# A minibinder against a bacterial endonuclease domain-containing protein

The starting design is a 68-residue helical minibinder that rests its second and third helices against a strongly basic patch on a bacterial endonuclease domain-containing protein.

Target: MTKAEACLWKYALRAGQMMGYRFRRQRPALQYIADFLCKELKLVIEVDGITHQCDETGEKDKRKTRDLENAGFKVIRFTDEDVLKNMSGVVERIERVVEAMGRSAPPPNPRQQGTVGGCRRLDE

Starting binder: PFDYDKYASSPYSTIERISEFLDYLEDKYPDEEDKLYEGRPVSPIFLKNLIREIKNFLRFLIKVILAQ

Here is the predicted structure of the unmutated complex.
Amino acid sequence: MTKAEACLWKYALRAGQMMGYRFRRQRPALQYIADFLCKELKLVIEVDGITHQCDETGEKDKRKTRDLENAGFKVIRFTDEDVLKNMSGVVERIERVVEAMGRSAPPPNPRQQGTVGGCRRLDE
Amino acid sequence: PFDYDKYASSPYSTIERISEFLDYLEDKYPDEEDKLYEGRPVSPIFLKNLIREIKNFLRFLIKVILAQ
Repeated sequence: MTKAEACLWKYALRAGQMMGYRFRRQRPALQYIADFLCKELKLVIEVDGITHQCDETGEKDKRKTRDLENAGFKVIRFTDEDVLKNMSGVVERIERVVEAMGRSAPPPNPRQQGTVGGCRRLDE
Repeated sequence: PFDYDKYASSPYSTIERISEFLDYLEDKYPDEEDKLYEGRPVSPIFLKNLIREIKNFLRFLIKVILAQ
């Protein structure tokens, strides 16, 4: 897991802190592995690293996004730089997407309370 | 057209079971799984249970793969 992925997980996604929705790390979606997946919303969040040959990576990313969207997933992408240098903007973008998807779905589950201190321990 | 019987016999069914197993681990061992992801030491009891469950899951996967 990259530094950017670890930061996004810790500060935005773990323990239901994104508006009560449960995100999972490194989960399959179709034939792909999603960096972050909310199964309840069918929302995929990808953090794209910098590569030596961005053209090849860009084409694969476009195909992955197209396939996932055709199967009913919503896909949003950020760069490592977005996450590391503009976490607040990343969080706002995710919040807006989650809010929009939540309006067409049942109310989100409250934060899980079965694990005492789980959110706080996962924050650390 | 999505046929559940066709889907259930496909590689996606196996992959979905792996995903559900990871969800189970994360929900059952939330603090210890984060330690494992971060490379920090996990408790001996968690490690023993994780190894046992991984071995059982691998036996299941091998059966599914060999049936292909």

On binder helix 2, D23 forms salt bridges with target R24, R27 and K39, E26 with target R24 and R27, and D27 with target R22 and R24. Binder I15 and S19 lie against target P28, S19 also hydrogen bonds to target K39, and L22 leans on target R27. From helix 3, D34 pairs with target R25 while Y37 packs against it. Binder Y12, in a loop, touches target Q31.

Every structure and binding effect described here is predicted by computation, not measured. All changes are to the binder, and each variant is compared with the baseline, the best design so far.

## Helix 3 and the periphery

The first variant combines P30N, D31W and D34Q. Predicted binding is weaker, and no reliable placement emerges. Binder P30 and D31 have no steady contacts to lose, so the lost charge opposite target R25 is a plausible cause, although it is not tested alone.

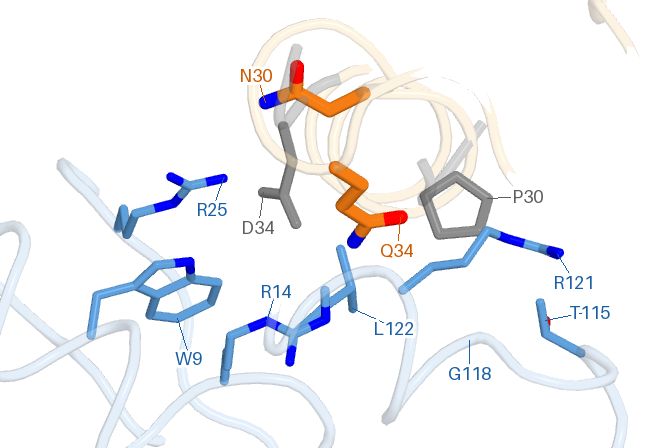
D34Q and P30N, overlaid on the baseline pose near target W9, R14 and R25, with old side chains gray, new ones orange and target residues blue. In every panel, a dashed line is a polar contact in that particular model; the discussion ignores those that don't recur across predictions.

With S19M, D31Q and D34E, the modelled interaction gets weaker and the pose is again uncertain. Methionine lacks the hydroxyl that binder S19 offers target K39. Glutamate keeps the charge of D34 but adds a carbon, which may misplace it relative to target R25.

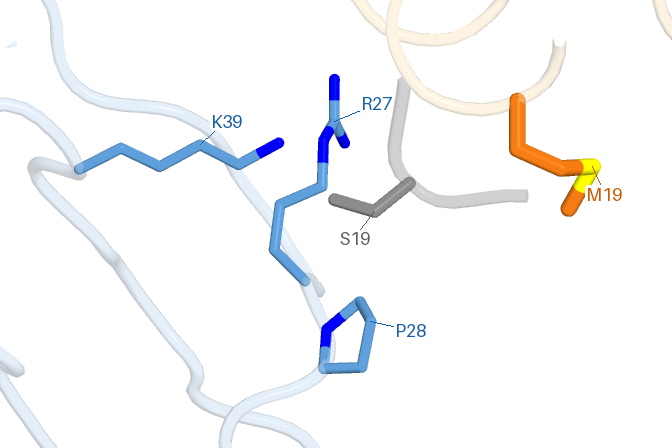
S19M, overlaid on the baseline pose beside target R27, P28 and K39.

Next come D31K and N49R, and predicted binding is much stronger. Neither position contacts the target steadily, before or after. Instead the binder shifts: its E20 gains a salt bridge with target K39, and its E26 adds one with target R25 and packs against target W9. The benefit appears indirect and cannot be assigned to either change. Both enter the baseline, in which binder D34 also hydrogen bonds to target W9.

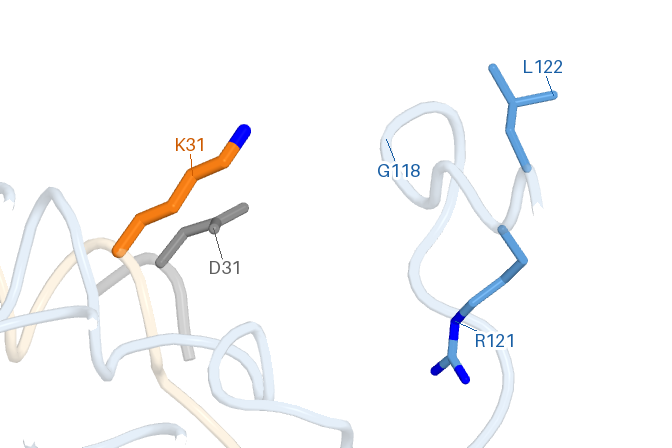
D31K, with target G118, R121 and L122.

The pair T14I and K28R is predicted to be tolerated, with no clear gain. Both positions are on helix 2, but neither old nor new side chains engage the target steadily. The baseline is unchanged.

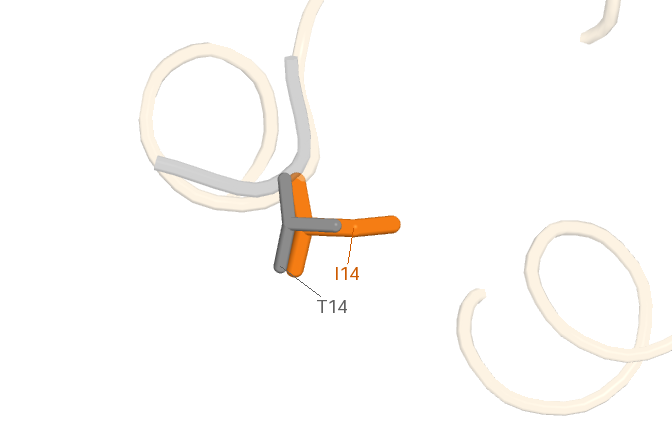
T14I, with no target residue near enough to draw.

## The acidic face and position 37

D23S with D34N is predicted to be highly damaging, leaving no dependable pose. Binder D23 normally bridges three basic target residues, and D34 holds target R25. Serine and asparagine can form hydrogen bonds but not salt bridges, so both helices lose a charged attachment.

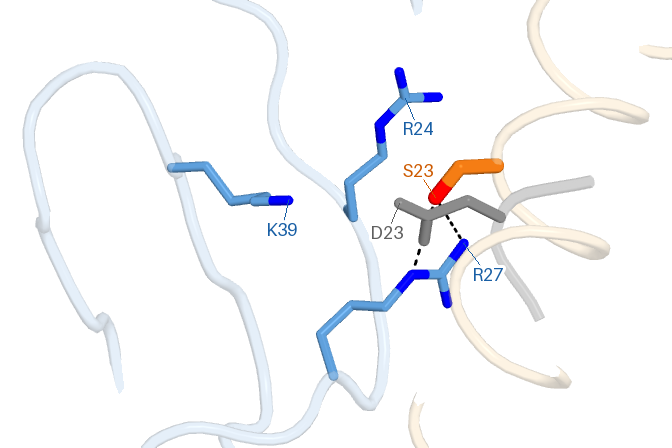
D23S, with target R24, R27 and K39.

When D23I, E26Q and Y37H are made together, the modelled interaction gets much weaker and the binder cannot be placed with confidence. Binder D23 and E26 between them pair with target R24, R25, R27 and K39, so neutralizing both probably dismantles the center of the interface. Histidine also offers a smaller ring than tyrosine to target M1 and R25.

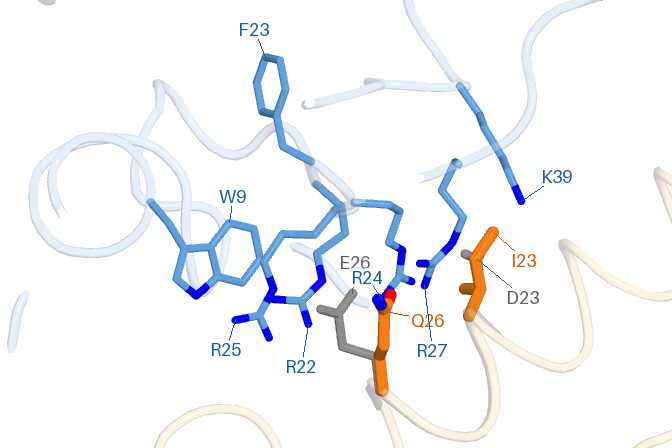
E26Q and D23I, overlaid on the baseline pose among target W9, R24, R25, R27 and K39.

A variant carrying D27N, E33W and Y37Q is far inferior by the score, with no settled pose. It removes the charge that pairs with target R22 and R24 and the ring that covers target M1 and R25. It also puts a bulky tryptophan where binder E33 only grazed target R25. Any of these could contribute.

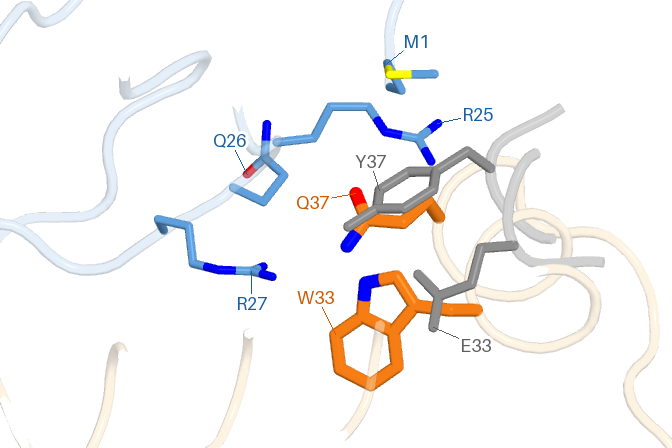
Y37Q and E33W, near target M1, R25, Q26 and R27.

Y37F and R40K leave predicted binding about the same, and neither is carried forward here. Phenylalanine keeps the packing against target M1 and R25 and adds target Q26, suggesting that the tyrosine hydroxyl is dispensable. Binder position 40, in a loop, makes no lasting contact with either side chain.

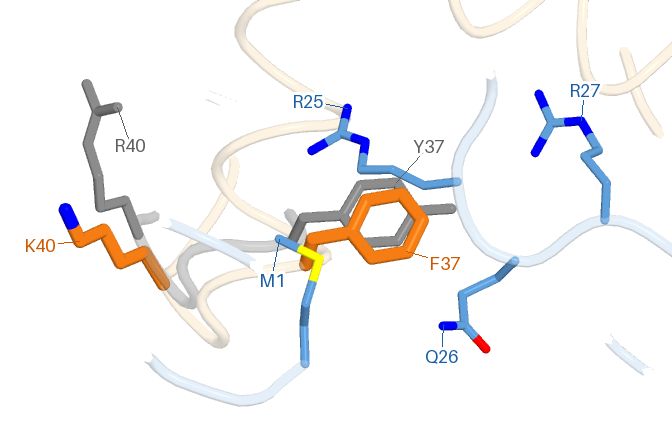
Y37F and R40K, shown with target M1, R25, Q26 and R27.

After D23E and D34W, predicted binding is much weaker and the placement is unreliable. Tryptophan cannot replace the salt bridge from binder D34 to target R25. Glutamate might overreach the three partners of binder D23, but the accompanying change prevents a separate verdict.

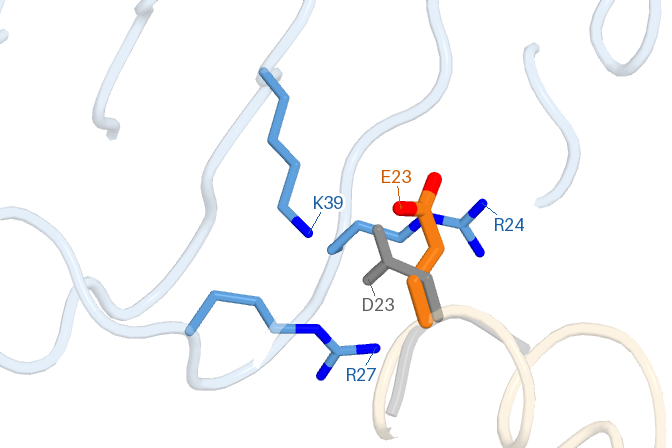
D23E, overlaid on the baseline pose beside target R24, R27 and K39.

Pairing S19T with Y37L makes the modelled interaction much weaker, although a pose remains. Binder S19 packs on target P28 and hydrogen bonds to target K39, including its backbone, whereas threonine only brushes these residues and target R27. Its extra methyl group may fit poorly. Leucine still contacts target M1 and R25, even adding a backbone hydrogen bond with M1, but lacks a flat aromatic face.

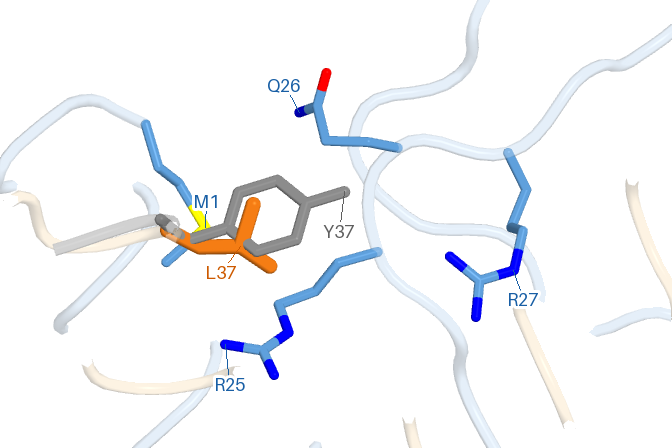
Y37L, with target M1, R25, Q26 and R27.

The combination S19D, E26K and D34Y is predicted to be severely damaging, and no pose is trustworthy. Lysine puts a positive charge where binder E26 paired with target R24, R25 and R27, making repulsion likely. Tyrosine removes another acid, and any attraction between the new aspartate and target K39 does not appear to compensate.

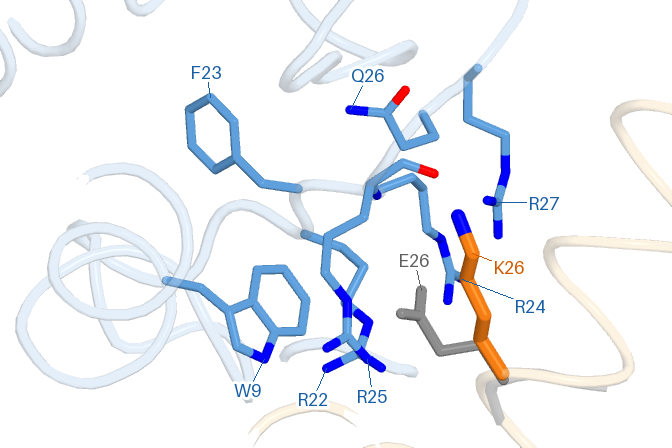
E26K, overlaid on the baseline pose near target W9, R24, R25 and R27.

E26Y with D34E is also far inferior by the score and yields no convincing placement. Tyrosine could in principle pack against target W9 or an arginine, but it forfeits the salt bridges of binder E26. Both acids serving target R25 are altered, one removed and the other lengthened.

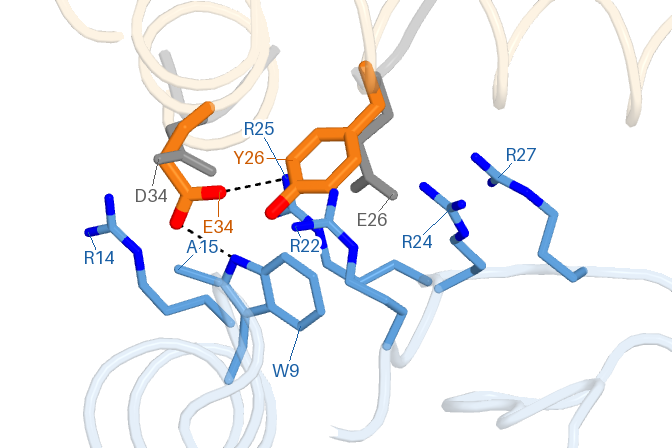
E26Y and D34E, with target W9, R24, R25 and R27.

## Around target R25 and P28

T14I and Y37F now appear together, and the modelled interaction gets stronger. Binder F37 again extends its packing from target M1 and R25 to Q26, while I14 has no steady contact. The added packing may help, but each change was previously part of a neutral pair, so the contacts do not fully explain the gain. Both join the baseline.

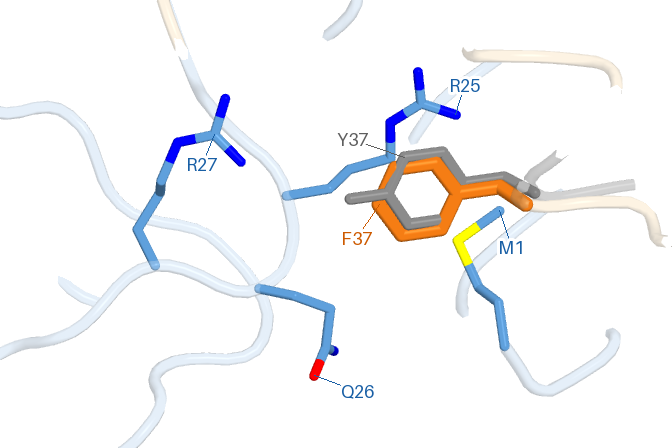
Y37F, with target M1, R25, Q26 and R27.

With D27A, E33R and D34E, predicted binding is much weaker and the pose becomes indeterminate. Alanine gives up the salt bridges to target R22 and R24, and arginine brings a like charge close to target R25. D34E is present once more, but again not alone.

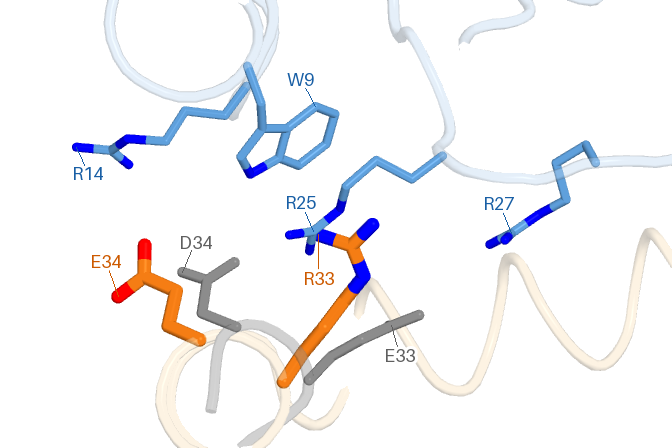
E33R and D34E, overlaid on the baseline pose near target W9, R14, R25 and R27.

The set S19N, E33F and F37D is predicted to be very damaging. Binder N19 stays against target P28 and hydrogen bonds to its backbone, but loses the bonds to target K39. Binder F33 only skims target R25. Binder D37 gains a salt bridge with that arginine yet loses target Q26, and D34 no longer bonds to target W9. An additional salt bridge does not guarantee improvement, perhaps because the ring it displaces is worth more.

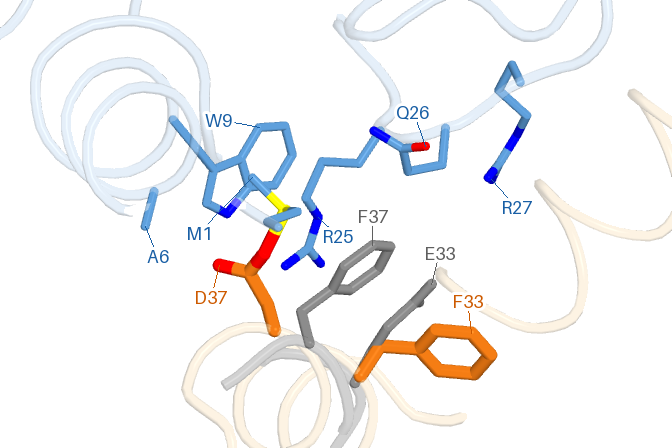
F37D and E33F, with target M1, W9, R25 and Q26.

P30E and R52K together make predicted binding weaker. Binder E30 finds a salt bridge with target R22, while position 52 stays out of contact. The pose shifts, bringing binder Y12 against target L30 and F37 against target W9 and K10. However, binder E20 loses target K39, E26 loses target R24, and D34 loses target W9. These losses seem to outweigh the new contacts.

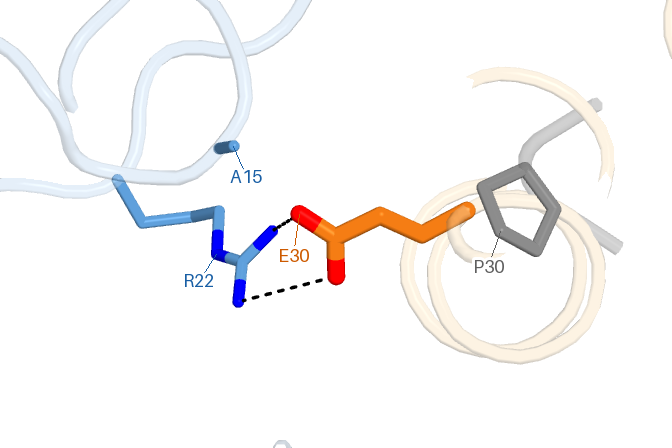
P30E, with target A15 and R22.

P11K, E33I and P44K are predicted to be advantageous as a group, and all are carried forward. Neither lysine contacts the target steadily, and binder I33 touches target R25 as lightly as glutamate did. The hydrogen bond from binder D34 to target W9 disappears, so it seems inessential. The contacts do not account for this improvement.

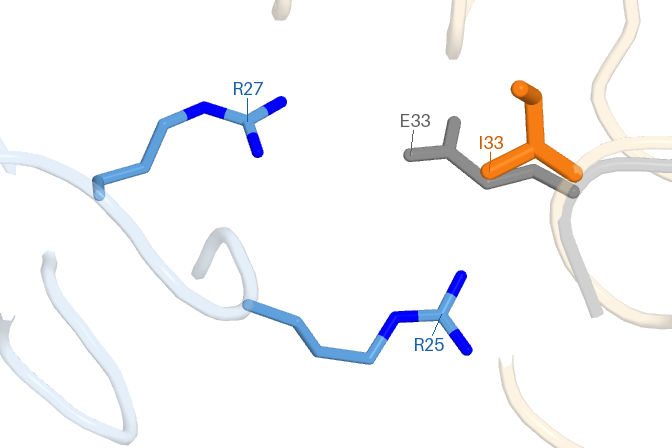
E33I, with target R25 and R27.

For S19N, G39K and L50F, the modelled interaction is essentially unchanged, so the baseline stays. Binder positions 39 and 50 make no steady contacts. Binder N19 again trades hydrogen bonds with target K39 for one to the backbone of target P28, while keeping its packing there. Its acceptance here suggests that the earlier loss with S19N owed more to F37D or E33F.

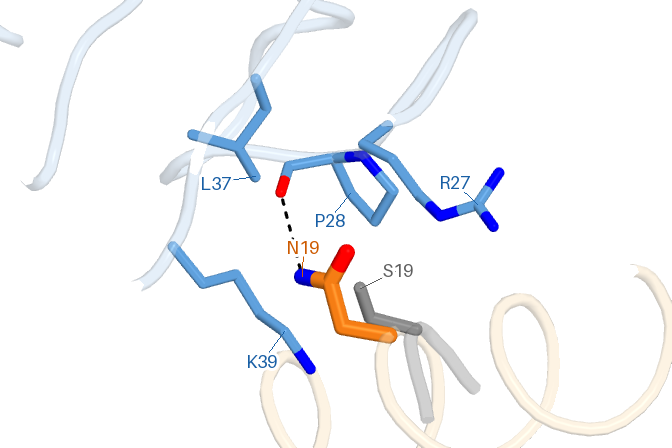
S19N, with target R27, P28, L37 and K39.

## What the target wants from a binder

The best design carries P11K, T14I, D31K, E33I, Y37F, P44K and N49R. Its predicted binding is much stronger than that of the start, and its interface is modelled with confidence.

Final binder: PFDYDKYASSKYSIIERISEFLDYLEDKYPKEIDKLFEGRPVSKIFLKRLIREIKNFLRFLIKVILAQ

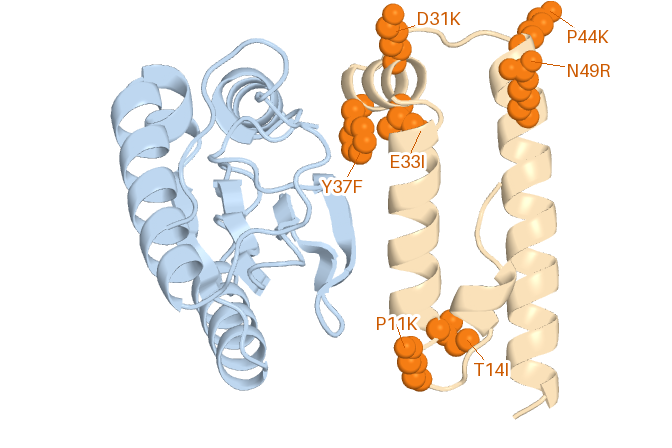
The final complex, with the target pale blue, the binder pale orange and side chains that differ from the start as orange spheres.

Above all, the predictions favor an acidic face matched to target R22, R24, R25, R27 and K39. Binder D23 and E26 form its center, flanked by E20 and D27, with D34 reaching target R25 from helix 3. Every variant altering D23, E26, D27 or D34 loses a reliable pose, even when aspartate becomes glutamate, although each also contains other changes.

Around these charges, the predictions favor close packing. Binder I15 and L22 supply nonpolar side chains against target P28 and R27, respectively. Position 19 suits a compact polar residue that stays against target P28, either serine or apparently asparagine. Position 37 suits an aromatic ring over target M1 and R25, with phenylalanine also reaching target Q26.

The models argue against neutralizing or reversing the central acids, replacing that ring, or adding a salt bridge at the expense of established ones. Positive charge is accepted at binder positions without steady contacts, such as 11, 31, 44 and 49, so charge complementarity appears to matter chiefly on the face that meets the target.